Researcher: The target is a putative bacterial pre-16S rRNA nuclease, and the starting design is a 64-residue minibinder.

Target sequence: MSLFRIMGIDYGEVRIGIALSDPLQIISRPYKVLTNSDDSLFVELNEIIKLENVGKIILGLPLNLEGKDSQKTLEVRKFAEELEKKVPVPVEFFDERYTTVEANEALKNMGKDPRESRKVIDKIAASLILRSYLENKK

Starting design: NEEDLEEIIKKLEKNLEIIYEKGIGGFTEEDFKSIKSVIKKKRNNKKFLKKLLKIFKEFLKKNQ

Backbone model:
């Protein structure tokens, strides 16, 4: 049986939030936040993919409420094109409108708490995207 | 019935411990802790627990 972790990505212009599943793809947890830099981002992503035995990437797609692209959506699509060229695993979009009500409430509450750092919020957002994917998959 | 749920949970925790002790599949301590936490949080969800037990049993069977 081939086992691999699934990586969830929350794209941002400045920071990239990373989450990983366990090898049986049951749970999602926050993992790391990377700087969105041309110099090192894909090197760091490929190191994580190898070290953690990642076999698939789920990239959050921030469609607007009507299901259409926003400016951020276009940025994510451009990032996905580059990502697909530079990593050795499949990349799949996950429509962020399908995140659970519980996950959206958690992110909203964290954004209001001054003790939560932006890096913590970014990697938790990635974990909630991945959690929603795993719950929808089964 | 609640006794069936407790039996399923005991089997899940035992199988998870075996998976961790064997070092198969690349599980970390954090994976182990997180999975135990989910089992506790969903302890009244019989459908979820049965599905998880099937996953653990199939994994252990294929990795013996």
């Amino acid at each position: 049986m081939s086992l691999f972790r699934i990586m969830g990505i929350d794209y941002g212009e400045v920071r990239i939030g990373i989450a990983l599943s366990d090898p049986l793809q049951i749970i999602s947890r926050p993992y790391k936040v990377l700087t969105n830099s041309d110099d090192s981002l894909f090197v760091e992503l490929n190191e994580i993919i190898k070290l953690e035995n990642v076999g698939k990437i789920i990239l959050g797609l921030p469609l607007n409420l009507e299901g259409k692209d926003s400016q951020k959506t276009l940025e994510v699509r451009k990032f996905a094109e580059e990502l697909e060229k530079k990593v050795p695993v499949p990349v799949e979009f996950f429509d962020e409108r399908y995140t659970t009500v519980e996950a959206n409430e958690a992110l909203k509450n964290m954004g209001k708490d001054p003790r939560e750092s932006r890096k913590v919020i970014d990697k938790i957002a990635a974990s909630l995207i991945l959690r929603s994917y795993l719950e929808n998959k089964k | 019935n609640e006794e069936d749920l407790e039996e399923i949970i005991k089997k899940l925790e035992k199988n998870l411990e075996i998976i961790y002790e064997k070092g198969i599949g690349g599980f970390t301590e954090e994976d182990f802790k997180s999975i135990k936490s989910v089992i506790k949080k969903k302890r009244n969800n019989k459908k979820f627990l049965k599905k998880l037990l099937k996953i653990f049993k199939e994994f252990l069977k294929k990795n013996q």

How does the binder sit?

Modeller: The structures are computed, and every statement about binding comes from a prediction of the interface, not a measurement. The binder uses its second and third helices and the loop before helix 2. In that loop, the backbone of Gly26 hydrogen-bonds to target Arg5, and Phe27 lies against target Pro23 and Leu24.

On helix 2, Glu30 forms a salt bridge with target Arg29, while Asp31 pairs with target Arg5 and Arg29 and rests against Asp22. Binder Ser34, Ile35 and Val38 gather around target Ile27, with Ile35 also meeting Asp22. On helix 3, Leu52, Ile55, Phe56 and Phe59 between them cover target Leu24 and Ile26. Phe59 also reaches target Leu3, and Lys62 touches target Met1.

Researcher: Each replacement is in the binder, and each mutant is compared with the parent, the best design so far. What does Lys42→Phe do?

Modeller: It is predicted to weaken binding. Lys42, on helix 2, only grazes target Glu135, and with phenylalanine there the binder has no reliable placement. An aromatic ring is probably a poor neighbour for a carboxylate that a flexible, charged lysine can accommodate.

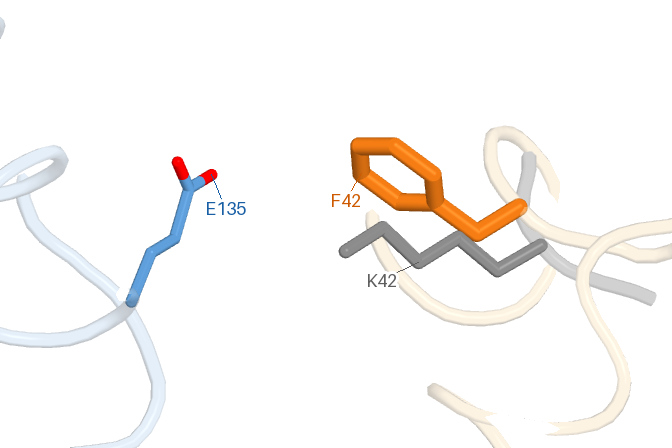
Lys42→Phe beside target Glu135, with the old side chain in gray, the new one in orange and the target in blue. Here and below, any dashes link polar atoms that lie close in one sampled model; the text counts only contacts that most of the models share.

Researcher: How about Lys62→Glu?

Modeller: The modelled interaction is about as strong as before. Lys62, on helix 3, leans on target Met1. Glutamate keeps that contact and adds a hydrogen bond to the Met1 backbone, and binder Phe59 now touches Met1 too. Bonds to an exposed chain end may be worth little, since water competes for them. The parent keeps its lysine.

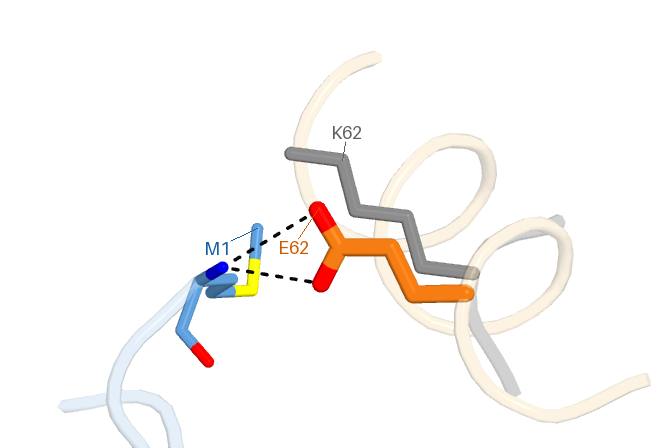
Lys62→Glu, shown with target Met1.

Researcher: What happens with Lys42→Ile?

Modeller: The modelled interaction gets weaker. Lysine's faint contact with target Glu135 gives way to a complex too uncertain to describe. Isoleucine and phenylalanine differ in shape but are both hydrophobic, which suggests that this site dislikes nonpolar side chains.

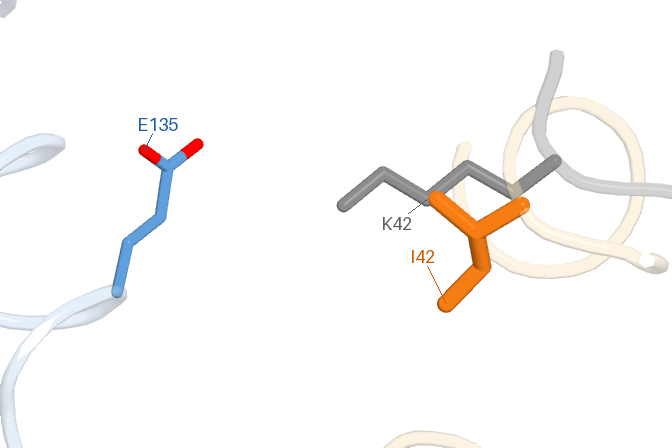
Lys42→Ile, shown with target Glu135.

Researcher: And Lys42→Gln?

Modeller: Predicted binding is essentially unchanged. Glutamine makes no lasting contact with the target, so losing lysine's brush with Glu135 costs little. Taking the replacements at this position together, I infer that polarity matters more than positive charge. Lys42 stays.

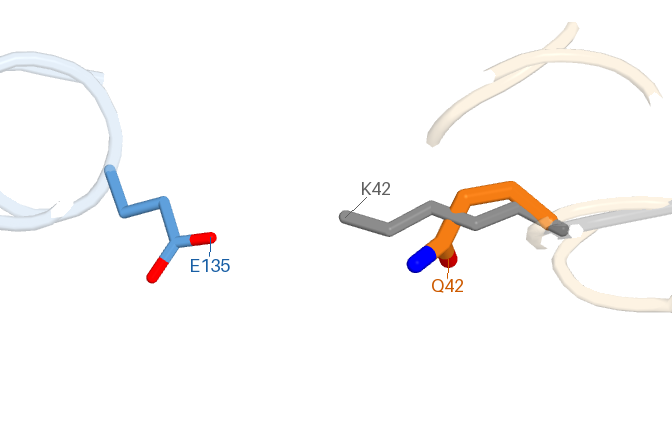
Lys42→Gln, shown with target Glu135.

Researcher: What comes of Phe59→Tyr?

Modeller: It makes no appreciable difference to predicted binding. Tyrosine sits against target Leu3 and Leu24 just as phenylalanine does, though binder Lys62 loses touch with target Met1. The added hydroxyl seems to be tolerated without contributing anything, and the mutant is not carried forward.

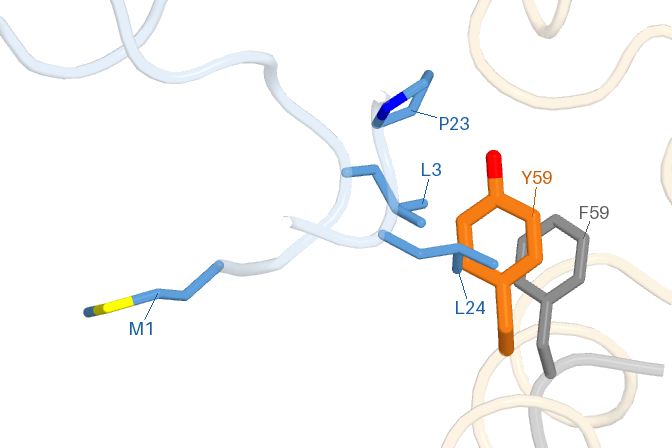
Phe59→Tyr, shown with target Met1, Leu3, Pro23 and Leu24.

Researcher: How does Thr28→Lys/Asp31→Asn fare?

Modeller: The pair is predicted to weaken binding sharply. In the parent, loop residue Thr28 skims target Arg5 and Arg29, and Asp31 forms salt bridges with both. The mutant has no dependable docked arrangement. Asparagine removes a negative charge and lysine adds a positive one, both near those arginines, so the electrostatics plausibly suffer. Because the replacements come together, I cannot divide the loss between them.

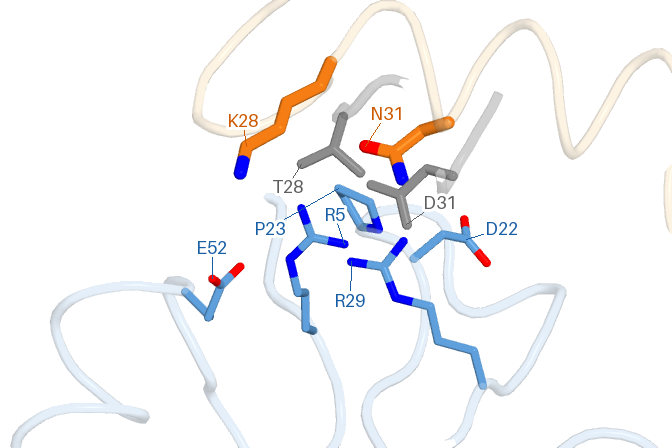
Thr28→Lys/Asp31→Asn, shown with target Arg5, Asp22, Pro23, Arg29 and Glu52.

Researcher: What is the effect of Lys50→Glu?

Modeller: Predicted binding stays level. Position 50 is on helix 3, but neither lysine nor glutamate there holds a contact with the target. That probably explains why even a charge reversal goes unnoticed. The parent is unchanged.

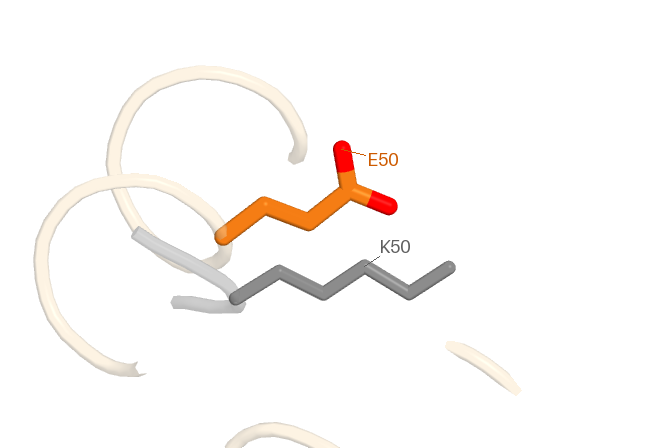
Lys50→Glu, with no target residue near enough to be drawn.

Researcher: And Ile55→Trp?

Modeller: The modelled interaction gets much weaker. Ile55 lies against target Leu24, within the hydrophobic face of helix 3, and the tryptophan mutant cannot be placed with confidence. Tryptophan is hydrophobic too, but its broad, rigid ring system may be too large to fit between the helix and the target loop.

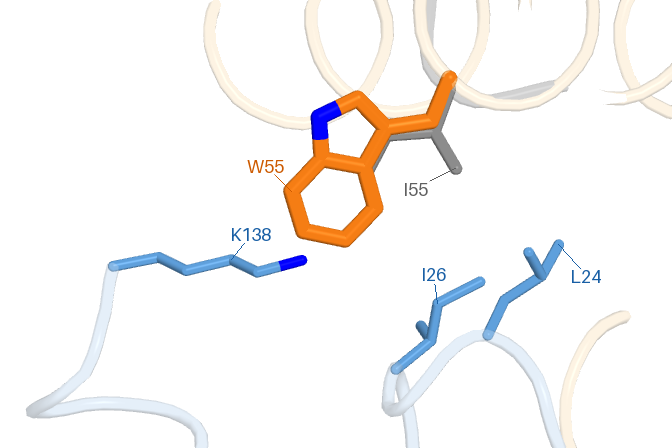
Ile55→Trp laid onto the parent's pose, with target Leu24, Ile26 and Lys138.

Researcher: What does Ile35→Asn give?

Modeller: Weaker predicted binding. Ile35, on helix 2, fits against target Asp22 and Ile27, whereas with asparagine the binder's position becomes uncertain. The likely cost is replacing a nonpolar surface next to Ile27 with an amide, which needs hydrogen-bond partners if it is to be buried.

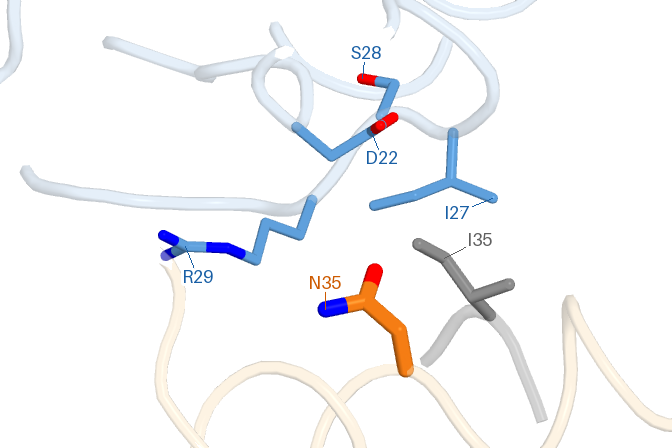
Ile35→Asn laid onto the parent's pose, with target Asp22, Ile27, Ser28 and Arg29.

Researcher: How about Phe59→Met?

Modeller: That replacement is predicted to weaken binding. The phenylalanine ring meets target Leu3 and Leu24, but methionine yields no trustworthy complex to compare it with. Since tyrosine is tolerated and methionine is not, being hydrophobic is evidently not enough here. Perhaps a long, flexible chain settles poorly in this spot.

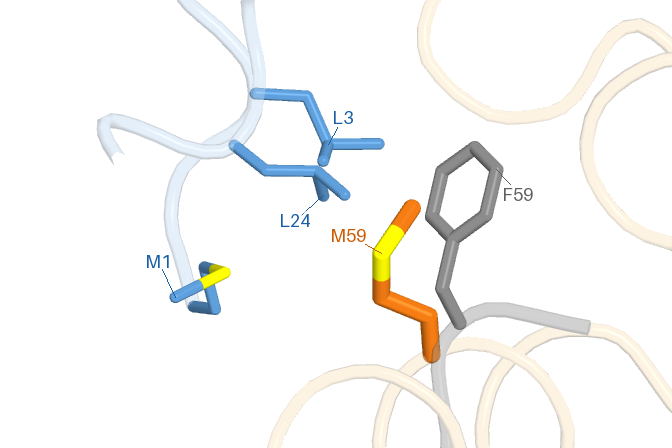
Phe59→Met, shown with target Met1, Leu3 and Leu24.

Researcher: What happens with Phe27→Met?

Modeller: The modelled interaction gets stronger, and this mutant becomes the parent. Phe27, in the loop before helix 2, touches target Pro23 and Leu24, while methionine keeps only Leu24. Other contacts shift as well. Binder Ile35 reaches target Ile26, Lys51 hydrogen-bonds to the backbone of target Lys137, and Phe59 meets target Met1, although Ile55 leaves Leu24. My inference is that the slimmer, more pliable side chain lets the whole binder seat itself better.

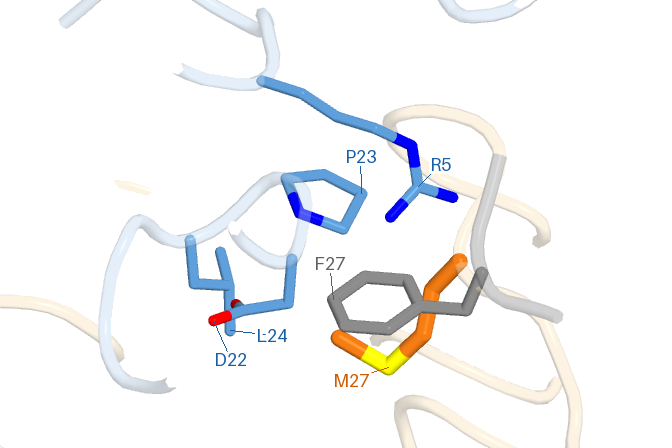
Phe27→Met, shown with target Arg5, Asp22, Pro23 and Leu24.

Researcher: With Met27 in place, what does Glu30→Asp do?

Modeller: It leaves predicted binding much as it is. Glu30 pairs with target Arg29 in the starting design, but in this parent it has no persistent partner on the target, and neither does aspartate. Shortening the side chain while keeping its charge apparently has little to disturb. Glu30 is retained.

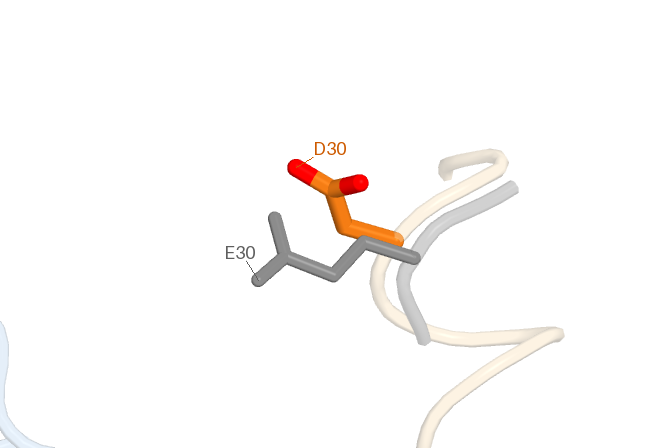
Glu30→Asp, with no target residue close enough to appear.

Researcher: And Asp31→Trp?

Modeller: Binding is predicted to weaken greatly. In this parent, Asp31 forms a salt bridge with target Arg5 and rests against Asp22. With tryptophan, no convincing complex emerges. The replacement both removes the charge and puts a bulky ring where a small side chain fits, and either could contribute.

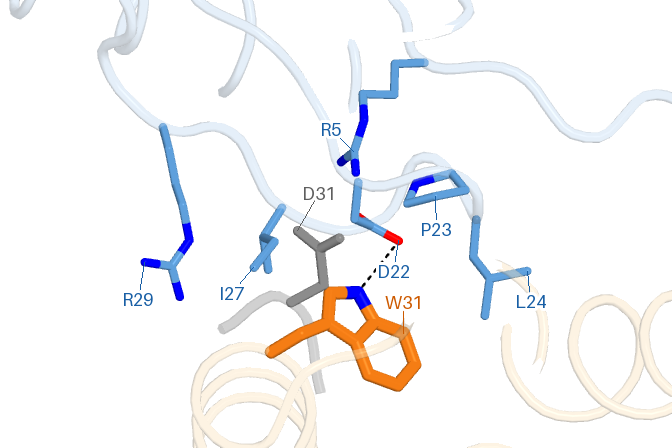
Asp31→Trp, shown with target Arg5, Asp22, Pro23, Leu24, Ile27 and Arg29.

Researcher: How does Gly26→Gln/Ser34→Gly turn out?

Modeller: The pair is predicted to strengthen binding, so both replacements join Met27 in the parent. The local contacts do not explain the gain. Gly26 has a backbone hydrogen bond to target Arg5, whereas Gln26 only brushes Arg5 and Pro23. On helix 2, serine and glycine at position 34 are both in marginal contact with target Ile27. A subtle adjustment of the loop and helix is possible, but neither replacement can be credited alone.

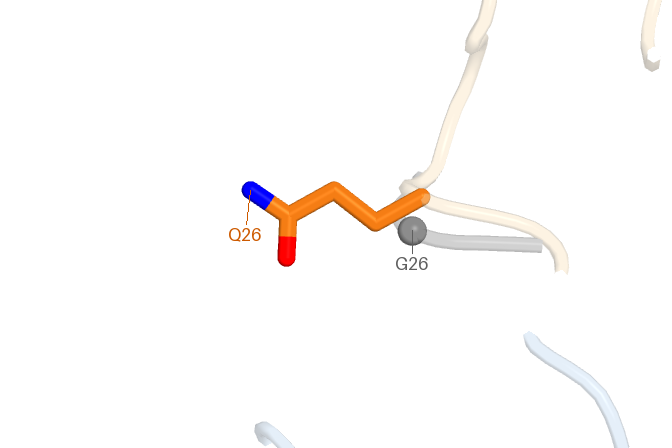
Gly26→Gln, from the Gly26→Gln/Ser34→Gly mutant, with no target residue within drawing range.

Researcher: What about Asp31→Tyr in that parent?

Modeller: The modelled interaction becomes far weaker. Asp31 here bridges to target Arg5 and Arg29 and touches Asp22 and Pro23. Tyrosine spreads over target Leu20, Ser21, Asp22, Ile27 and Arg29, and hydrogen-bonds to the Leu20 backbone. Binder Gln26 gains a backbone hydrogen bond to Arg5 and Met27 reaches Pro23, while Val38 loses target Ile27.

Those new contacts apparently cannot make up for the salt bridges. Every mutant that removes Asp31 suffers a large predicted loss, which points to a need for a small, negatively charged side chain beside the arginines.

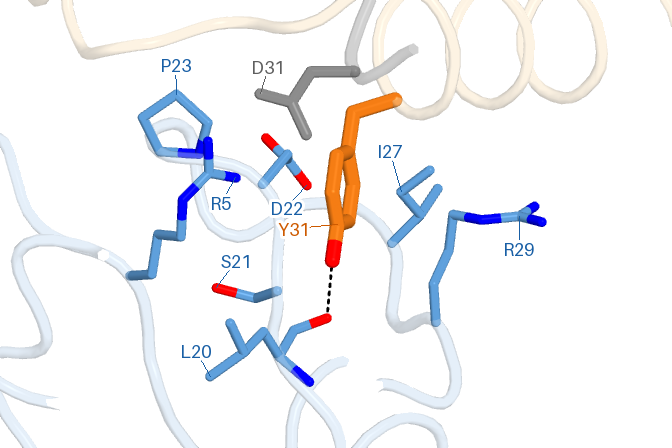
Asp31→Tyr, shown with target Arg5, Leu20, Ser21, Asp22, Pro23, Ile27 and Arg29.

Researcher: What comes of Ile55→Met?

Modeller: The predicted strength hardly moves. In this parent, Ile55 touches target Met1, and methionine contacts target Ile26 instead, trading one hydrophobic neighbour for another. Set beside the tryptophan result, this suggests that the position accepts a medium-sized nonpolar chain but not a bulky ring. The parent keeps Ile55.

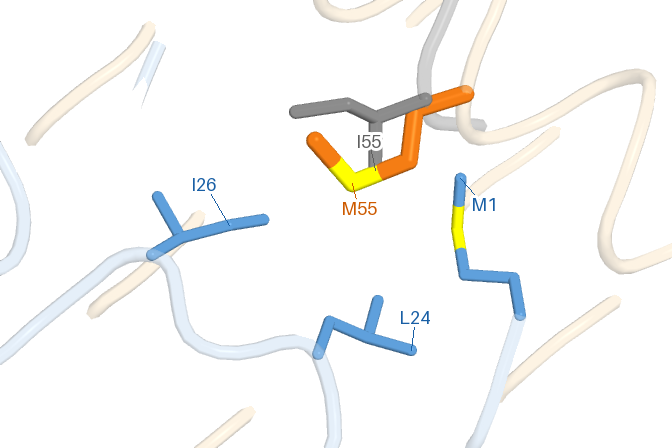
Ile55→Met, shown with target Met1, Leu24 and Ile26.

Researcher: And Lys51→Asp/Glu58→Leu?

Modeller: Together they are predicted to weaken binding. On helix 3, Lys51 hydrogen-bonds to the backbone of target Lys137, and Glu58 just reaches target Met1. Neither new side chain maintains a contact with the target. Aspartate is short and cannot donate a hydrogen bond as lysine does, which offers a plausible explanation, but Leu58 may share responsibility.

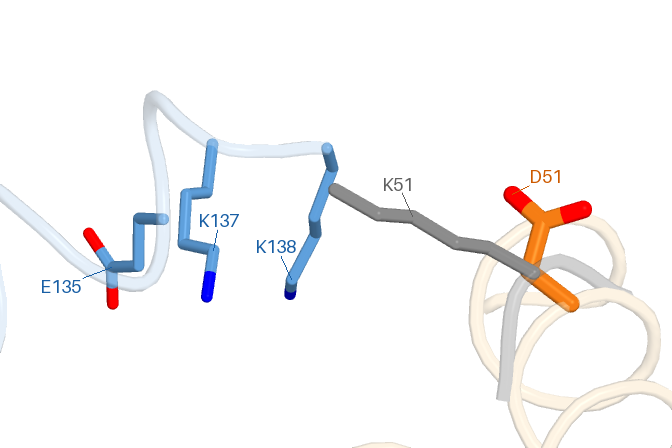
Lys51→Asp, from the Lys51→Asp/Glu58→Leu mutant, shown with target Glu135, Lys137 and Lys138.

Researcher: What does Phe59→Ala do?

Modeller: It is predicted to strengthen binding, and the mutant becomes the parent. Phe59 lies against target Met1, Ser2, Leu3 and Leu24, whereas alanine only just reaches Leu3 and Leu24. Losing contacts does not itself explain a gain, though removing bulk may let helix 3 settle more comfortably. Size alone is not the rule, since tyrosine is neutral and the smaller methionine is unfavorable in the predictions. Those replacements are made in the starting design, however, so the surroundings may matter.

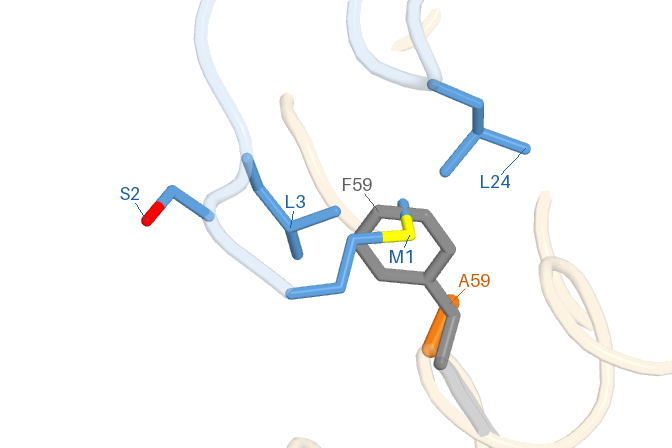
Phe59→Ala, shown with target Met1, Ser2, Leu3 and Leu24.

Researcher: Which design is best overall?

Modeller: The one carrying Gly26→Gln/Phe27→Met/Ser34→Gly/Phe59→Ala. Its modelled interaction is much stronger than that of the starting design, and its interface is predicted with confidence.

Final design: NEEDLEEIIKKLEKNLEIIYEKGIGQMTEEDFKGIKSVIKKKRNNKKFLKKLLKIFKEALKKNQ

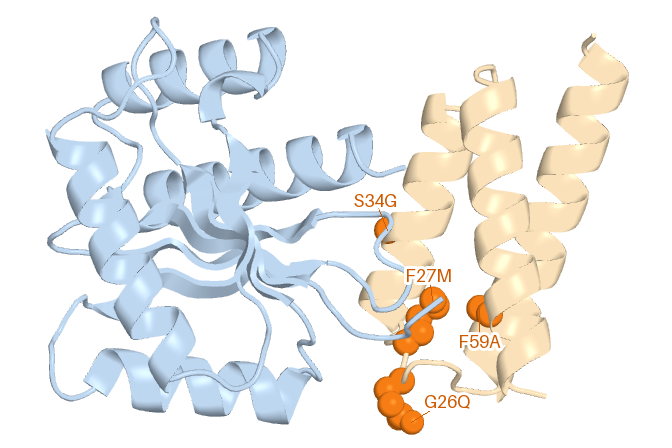
The whole final complex, with the target in pale blue, the binder in pale orange and the side chains that differ from the start as orange spheres.

Researcher: So what does this target want from a binder?

Modeller: The predictions favor a hydrophobic surface fitted around target Leu24, Ile26 and Ile27, with an acidic anchor beside it. In the final design, binder Ile19 from helix 1, Met27 and Phe56 meet Leu24. Binder Ile35, Leu52 and Phe56 meet Ile26, and Ile35 and Val38 cover Ile27. The anchor is Asp31, paired with target Arg5 and Arg29. Glu30 also pairs with Arg29, although that contact comes and goes.

Toward the target's C-terminus, the predictions favor long polar side chains. Binder Lys42 now forms a salt bridge with target Glu135, though glutamine is tolerated in the starting design, and Lys51 bonds to the backbone of target Lys137. Binder position 55, next to target Met1, suits isoleucine or methionine. Methionine at 27 and alanine at 59 are both preferred to phenylalanine, and Gln26 and Gly34 are favored as a pair.

The changes to avoid, according to the predictions, are removing Asp31, putting asparagine at 35, placing phenylalanine or isoleucine at 42, using tryptophan at 55 or methionine at 59, and combining Asp51 with Leu58. Extra contacts alone are no guide to stronger predicted binding here, and a smaller side chain can serve better so long as the acidic anchor and the central hydrophobic contacts are kept.